Interviewer: The target is a NIPSNAP domain-containing protein from Actinomycetes.

Its sequence is: MNVYLPGEGPGQKKRAGPVQEGGTLSSYMLAQLQLKYGFANLARYEAAMATVRELFESQGITLVAGTVTQVGPLYEAFNLWEIEDQGHLERALRSMMLGDPRALEAMGELDATVEHEQTRFLGSLAFAGSPNTA

The starting minibinder is: DELIPLPEVFREFAEIWFAAADRYGGAAFQDPRLMYRLFMAGLERVAAELGEEGSIEPGKAPSSVVEEGKELFRRYLEELAQ

A model of the two together, with the target as the first chain:
Amino acid sequence: MNVYLPGEGPGQKKRAGPVQEGGTLSSYMLAQLQLKYGFANLARYEAAMATVRELFESQGITLVAGTVTQVGPLYEAFNLWEIEDQGHLERALRSMMLGDPRALEAMGELDATVEHEQTRFLGSLAFAGSPNTA
Amino acid sequence: DELIPLPEVFREFAEIWFAAADRYGGAAFQDPRLMYRLFMAGLERVAAELGEEGSIEPGKAPSSVVEEGKELFRRYLEELAQ
């Protein structure tokens, strides 16, 4: 599970913080995972993710959707997390790793059940709405 | 030579990782996407360099082996920072 820090990318800079285009835009982390095959592996993955979700939510990171592909590649999963920014995720990972031994256990279970992971940092587009509309 | 439970050993290595992240500030230490994989790769490298010294009691390691491993891990992190 990986995320990029704010401001990373080729010549890219974050747009100025006070711009309000119909409200505050949300930030997300999308994890695309290729799991190892098998129902036992999926169950093991789900148990690990339940722990990860509990720990992330204790840090204010919300799981928007945790999914598995029904038509397409077998045992492909997507998790969409809502975050404040990349610093929020960094602080959450630090707090979990230093404060709760279940974090390391869950990471080990993810390593054992996931073959590949690709992570994207996403922002909402205006047509999709603003969760912080006054 | 006291025996340290493995979860505590991993927490000590995590402390070293985050201290390096604070000190060096490079993309490798500030990119949570890479953090888990690089942290675990470092642990695997340290284990390989130490050999089988930690196999005396399952789930624990002698404190002298842990201290040697922490020094190896710090060197690994210095390499990452370059």
């Amino acid at each position: 599970m990986n995320v990029y820090l704010p401001g990373e990318g080729p010549g890219q800079k974050k747009r100025a913080g006070p711009v309000q285009e119909g409200g505050t835009l949300s930030s997300y982390m999308l994890a695309q995972l290729q799991l190892k095959y098998g129902f036992a592996n999926l169950a093991r993955y789900e148990a690990a993710m339940a722990t990860v979700r509990e720990l992330f939510e204790s840090q204010g990171i919300t799981l928007v959707a945790g999914t598995v592909t029904q038509v397409g590649p077998l045992y492909e999963a997507f998790n969409l997390w809502e975050i404040e920014d990349q610093g929020h995720l960094e602080r959450a990972l630090r707090s979990m790793m230093l404060g709760d031994p279940r974090a390391l256990e869950a990471m080990g279970e993810l390593d054992a059940t996931v073959e590949h992971e690709q992570t994207r940092f996403l922002g909402s587009l205006a047509f999709a709405g603003s969760p912080n509309t006054a | 030579d006291e025996l340290i439970p493995l979860p505590e050993v991993f927490r000590e290595f995590a402390e070293i990782w985050f201290a390096a992240a604070d000190r060096y500030g490079g993309a490798a230490f500030q990119d949570p996407r890479l953090m888990y994989r690089l942290f675990m790769a470092g642990l695997e490298r340290v284990a390989a360099e130490l050999g089988e010294e930690g196999s005396i009691e399952p789930g624990k390691a002698p404190s002298s082996v842990v201290e040697e491993g922490k020094e190896l891990f710090r060197r690994y992190l210095e390499e990452l920072a370059q």

Designer: All structures and binding outcomes here are computed predictions, not measurements.

Interviewer: The first variant is Tyr36→Trp/Phe39→Asn. Binder Tyr36 rests on target Met107 and Asp111, and Phe39 on target Met97 and Leu104. What happens?

Designer: It ranks lower than the start, with no reliable placement on the target. Polar asparagine may suit that greasy patch poorly, or tryptophan may be too bulky.

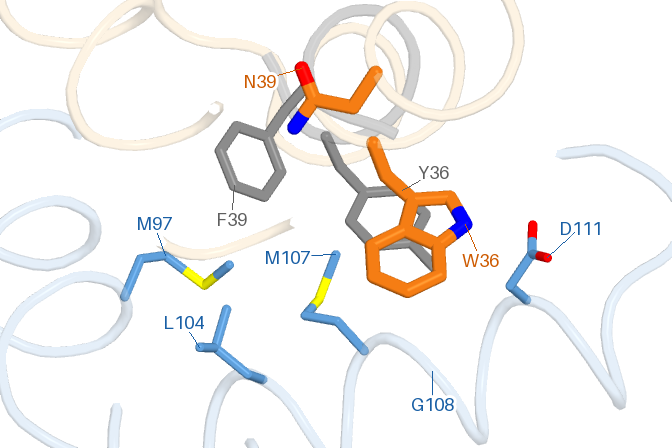
Tyr36→Trp/Phe39→Asn, with old side chains gray, new ones orange, and target Met97, Leu104, Met107 and Asp111 blue. Here and below, any dashes link polar atoms that lie close in one sampled model; the text follows the consensus of the predictions, so the two can differ.

Interviewer: What about Phe10→His, in the first helix, where phenylalanine touches target Leu104?

Designer: Predicted binding is about the same. Histidine still meets Leu104, perhaps because it is also a flat ring. The pose shifts, and binder Arg33 gains a salt bridge to target Glu117.

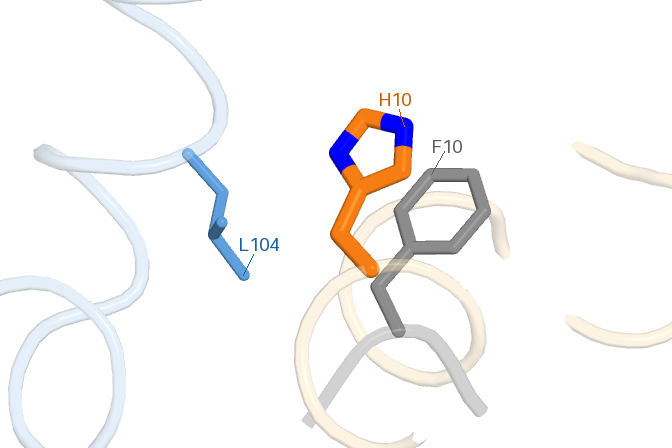
Phe10→His beside target Leu104.

Interviewer: And Phe18→Tyr/Met35→Phe? Binder Phe18 lies against target Arg94, Met97 and Leu98, and Met35 against target Leu93.

Designer: This is predicted to stabilize the complex greatly, and becomes the parent sequence. Tyr18 keeps the same partners, while Phe35 only grazes target Met97. The binder shifts, bringing its Pro7, Phe10 and Ala14 against target Leu104, Ala103 and Leu98, respectively. Better seating of the first helix may explain the gain, though neither change can be credited alone.

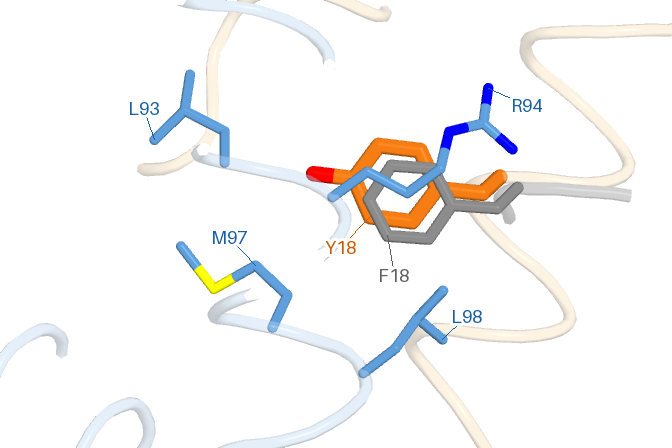
Phe18→Tyr with target Leu93, Arg94, Met97 and Leu98.

Interviewer: Ser55→Leu/Lys60→Tyr changes residues with no lasting target contact. How does it fare?

Designer: It ranks far lower. The new residues make no lasting contact either, yet the pose differs. An effect on the binder's own fold is possible, but the contacts offer no explanation.

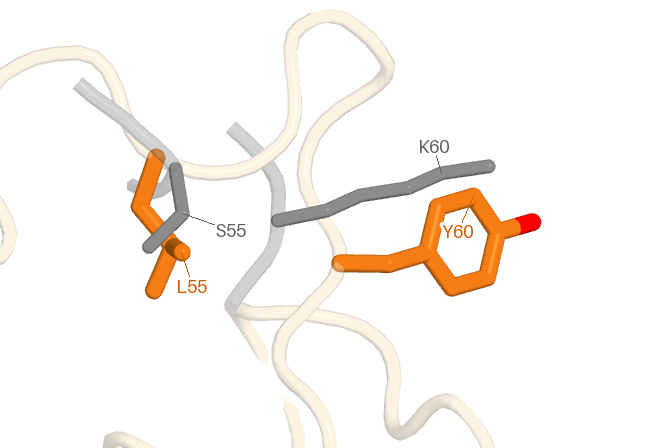
Ser55→Leu/Lys60→Tyr, with no target residue nearby.

Interviewer: What does Arg11→Ile do, where arginine leans on target Leu98?

Designer: The ranking holds about level. Isoleucine also meets Leu98, suggesting this contact needs no charge.

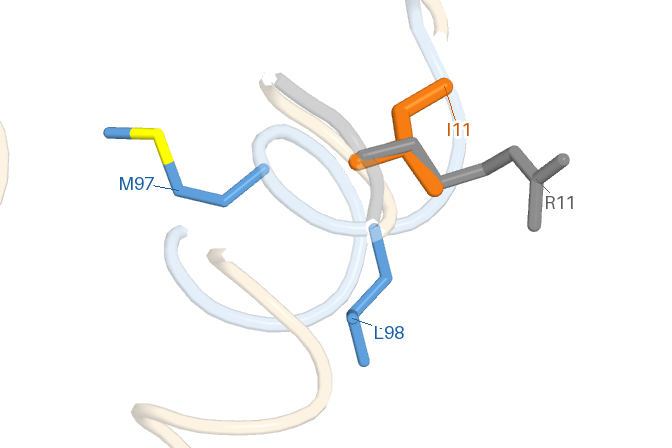
Arg11→Ile near target Met97 and Leu98.

Interviewer: And Pro58→Asn, at a third-helix position without steady target contact?

Designer: It outperforms the parent sequence in silico and is carried forward. Asn58 also stays off the interface, so contacts leave the gain unexplained.

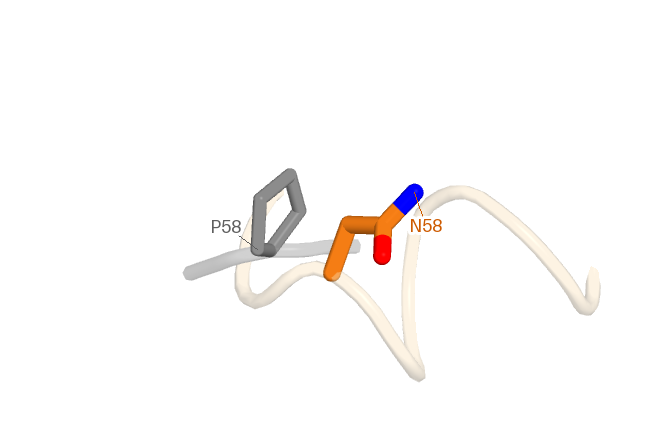
Pro58→Asn, with no target residue close enough to draw.

Interviewer: Binder Glu15 touches target Leu98. What comes of Glu15→Met?

Designer: Predicted binding is essentially unchanged. Methionine retains that contact, while binder Gln30 loses target Glu90. Extra hydrophobicity here seems to add little.

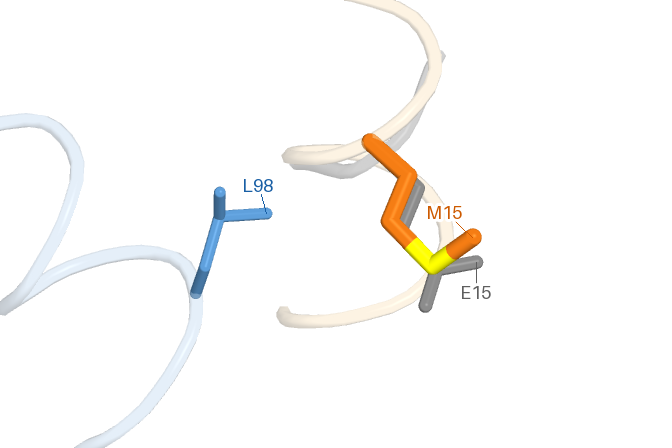
Glu15→Met beside target Leu98.

Interviewer: How about Phe10→Trp/Tyr18→Gln? Binder Phe10 now sits against target Met97, Ala103 and Leu104, and Tyr18 against target Arg94, Met97 and Leu98.

Designer: The variant is far inferior by the score. Trp10 adds target Met107 and a hydrogen bond to the Met97 backbone, but Gln18 retains only Arg94. Losing the ring at 18 may outweigh those additions, although tryptophan could also be responsible.

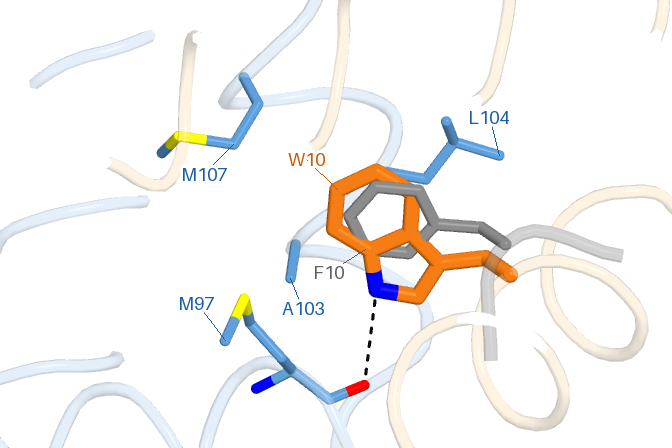
Phe10→Trp with target Met97, Ala103, Leu104 and Met107.

Interviewer: And Leu6→Tyr/Arg33→Val? Binder Leu6 brushes target Leu104, while Arg33 contacts target Met107 and forms a salt bridge with target Glu117.

Designer: Predicted binding is much weaker. Tyr6 remains peripheral, and Val33 touches target Asp111 instead of arginine's partners. Short, uncharged valine cannot make the bridge, which may contribute, but the changes are not separated.

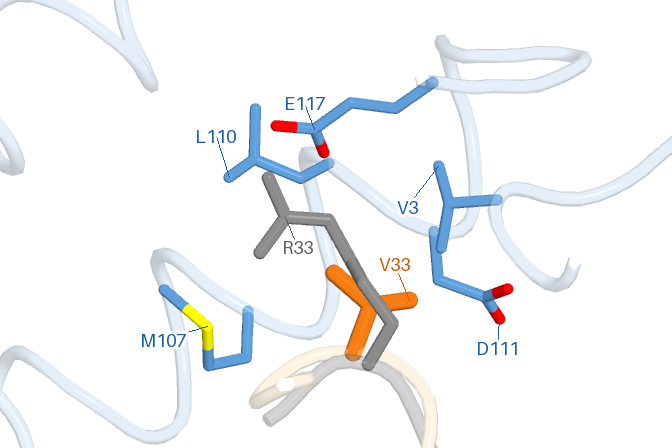
Arg33→Val near target Met107, Asp111 and Glu117.

Interviewer: In Gly26→Ser/Pro62→Ser, neither original residue consistently meets the target. What follows?

Designer: It roughly ties with the parent sequence. Neither serine engages the target, and both appear tolerated.

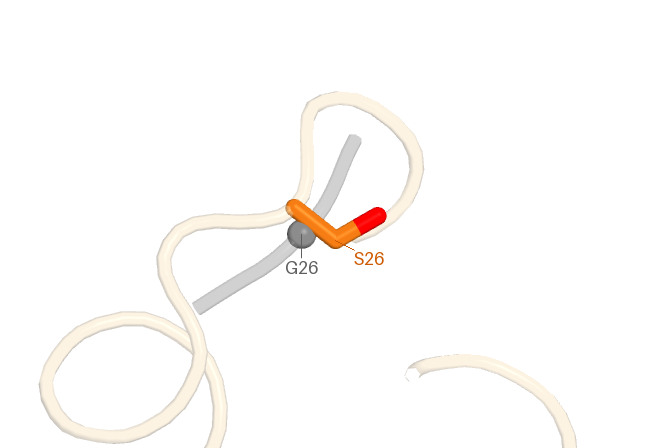
Gly26→Ser, with no target residue in range.

Interviewer: What about Pro32→Gln, in the second helix, where proline rests on target Leu93 and Met107?

Designer: It ranks about the same. Glutamine keeps Leu93 and trades Met107 for target Met97. Binder Gln30 loses target Glu90, and binder Arg33 loses its bridge to target Glu117, so that bridge may be dispensable.

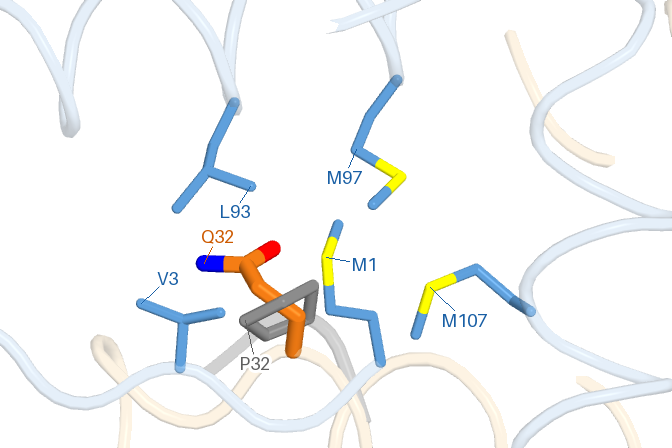
Pro32→Gln with target Leu93, Met97 and Met107.

Interviewer: Take Phe10→Ala/Arg37→Gly. Binder Phe10 covers target Met97, Ala103 and Leu104, and Arg37 has a salt bridge to target Asp111.

Designer: The pair is predicted to destabilize the complex greatly. Ala10 reaches only Leu104, the bridge disappears, and binder Ala14 and Tyr36 lose contacts too. Lost packing, lost charge pairing and glycine's tendency to loosen helices could all contribute.

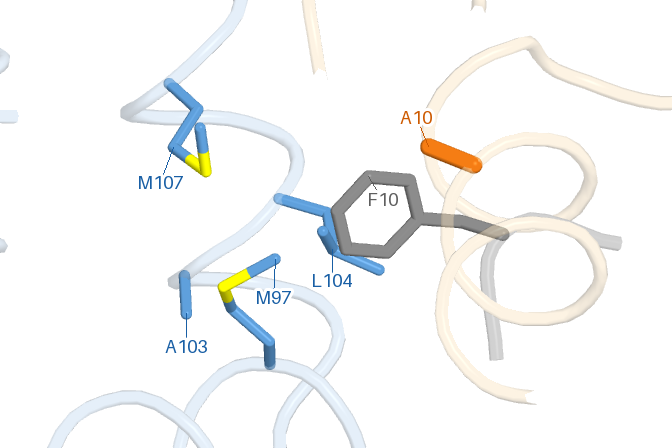
Phe10→Ala with target Met97, Ala103, Leu104 and Met107.

Interviewer: And Phe10→Arg/Arg33→Pro, replacing that same ring and the arginine touching target Met107 and Glu117?

Designer: It underperforms badly in silico, and no dependable pose emerges. Arginine would put charge against a hydrophobic patch, and proline could distort the second helix. Either might be the cause.

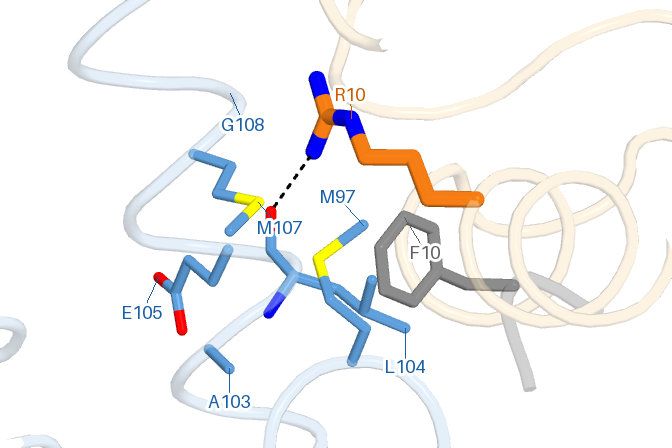
Phe10→Arg near target Met97, Ala103 and Leu104.

Interviewer: What of Ala14→Thr/Gln30→Asn? Binder Ala14 meets target Met97 and Leu98, and loop residue Gln30 meets target Glu90.

Designer: This ranks far lower. Both keep their partners, and Asn30 adds a hydrogen bond to Glu90, but binder Arg11 and Glu15 lose Leu98. Larger, branched threonine may wedge the first helix away, though it is not tested alone.

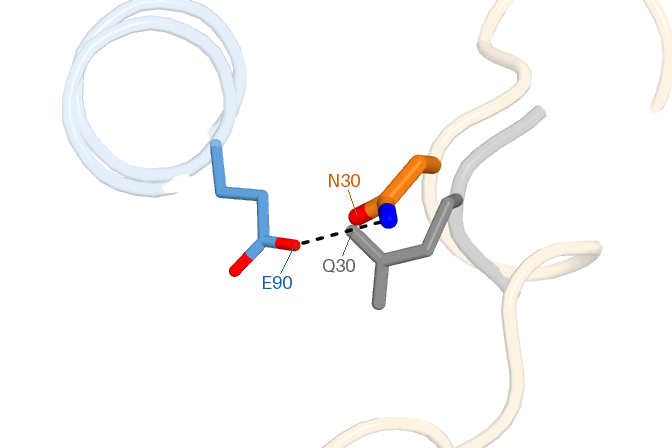
Gln30→Asn beside target Glu90.

Interviewer: How does Gln30→Leu fare at that contact with target Glu90?

Designer: It is comparable by the score. Leucine touches target Gln86 as well as Glu90, while binder Asp22 comes close to the like-charged Glu90. Added packing and repulsion may cancel.

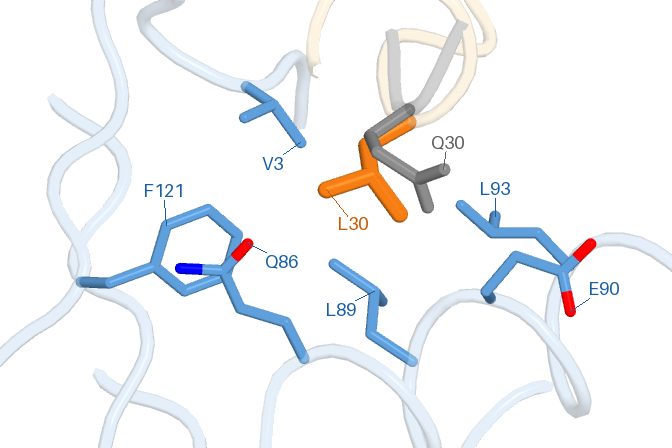
Gln30→Leu near target Gln86 and Glu90, with the old binder overlaid on the new pose.

Interviewer: And Gln30→Lys, facing the same target glutamate?

Designer: Predicted binding hardly moves. Lysine forms a salt bridge with Glu90, but a charge pair on a loop may gain little over contact with water.

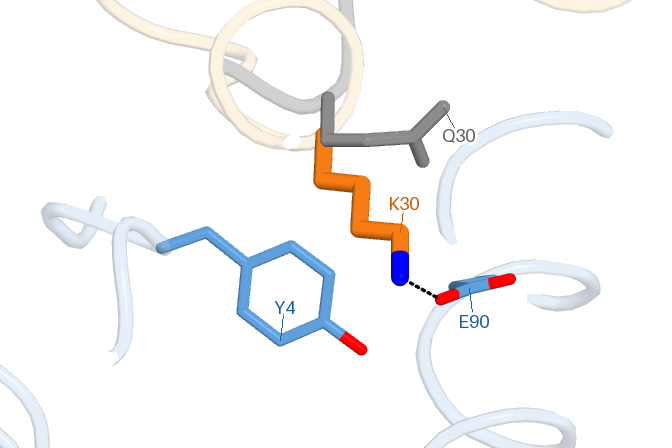
Gln30→Lys with target Tyr4 and Glu90.

Interviewer: What happens with Phe10→Ile, where the ring spans target Met97, Ala103 and Leu104?

Designer: Predicted binding is much weaker. Isoleucine keeps only Leu104, and binder Pro7, Arg11 and Ala14 lose contacts, although binder Phe35 and Arg37 gain some. Since histidine is tolerated in the starting design, a flat ring seems to matter more than hydrophobicity alone.

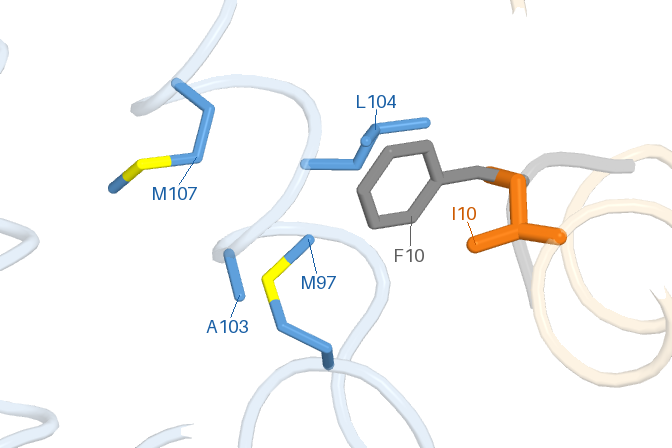
Phe10→Ile with target Met97, Ala103, Leu104 and Met107.

Interviewer: And Gln30→Asn/Pro32→Gln? The glutamine touches target Glu90, and the proline target Leu93 and Met107.

Designer: It ranks about level with the parent sequence. Asn30 moves to target Tyr4, Gln32 meets target Leu93 and Met97, and binder Asp31 and Arg33 reach target Val3. This region seems adaptable, which points toward threonine as the problem in Ala14→Thr/Gln30→Asn.

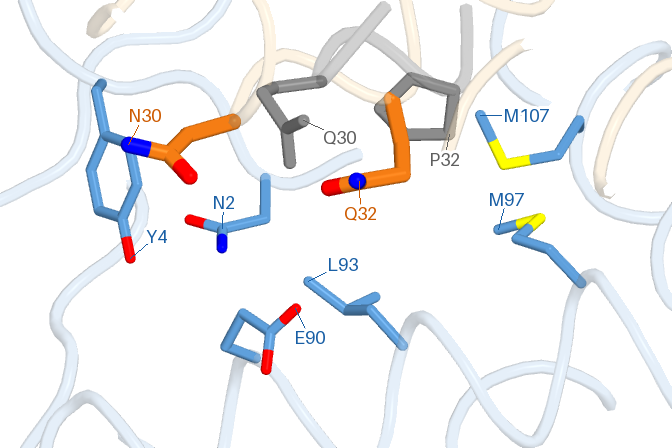
Gln30→Asn/Pro32→Gln near target Tyr4, Glu90, Leu93, Met97 and Met107.

Interviewer: Which design is best overall?

Designer: The one carrying Phe18→Tyr/Met35→Phe/Pro58→Asn, which ranks far higher than the start and has a confidently predicted interface.

Its sequence is: DELIPLPEVFREFAEIWYAAADRYGGAAFQDPRLFYRLFMAGLERVAAELGEEGSIENGKAPSSVVEEGKELFRRYLEELAQ

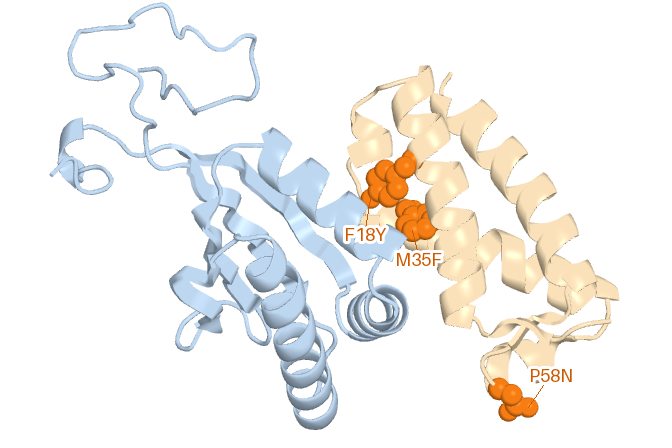
The final complex, with the target pale blue, the binder pale orange and side chains that differ from the start as orange spheres.

Interviewer: So what does this target want from a binder?

Designer: The predictions favor two helices covering the hydrophobic surface around target Met97, Leu98, Leu104 and Met107. On the binder's first helix, that means a ring at 10, probably a small residue at 14, and tyrosine at 18, whose support comes jointly with Phe35. On the second, Phe35, Tyr36 and Phe39 supply aromatic packing. Around this core, binder Asp22, Arg33 and Arg37 pair with target Arg94, Glu117 and Asp111, respectively, though no bridge is shown to be essential. Away from the interface, asparagine is favored over proline at 58.

Binder positions 11, 15, 30 and 32 accept the single changes tried without predicted benefit. The clearest thing to avoid is replacing the ring at 10 with a branched aliphatic side chain. Paired changes also suggest caution about enlarging Ala14, putting polar amides at 18 or 39, removing the second helix's interface arginines, or assuming that distant positions such as 55 and 60 are free to vary.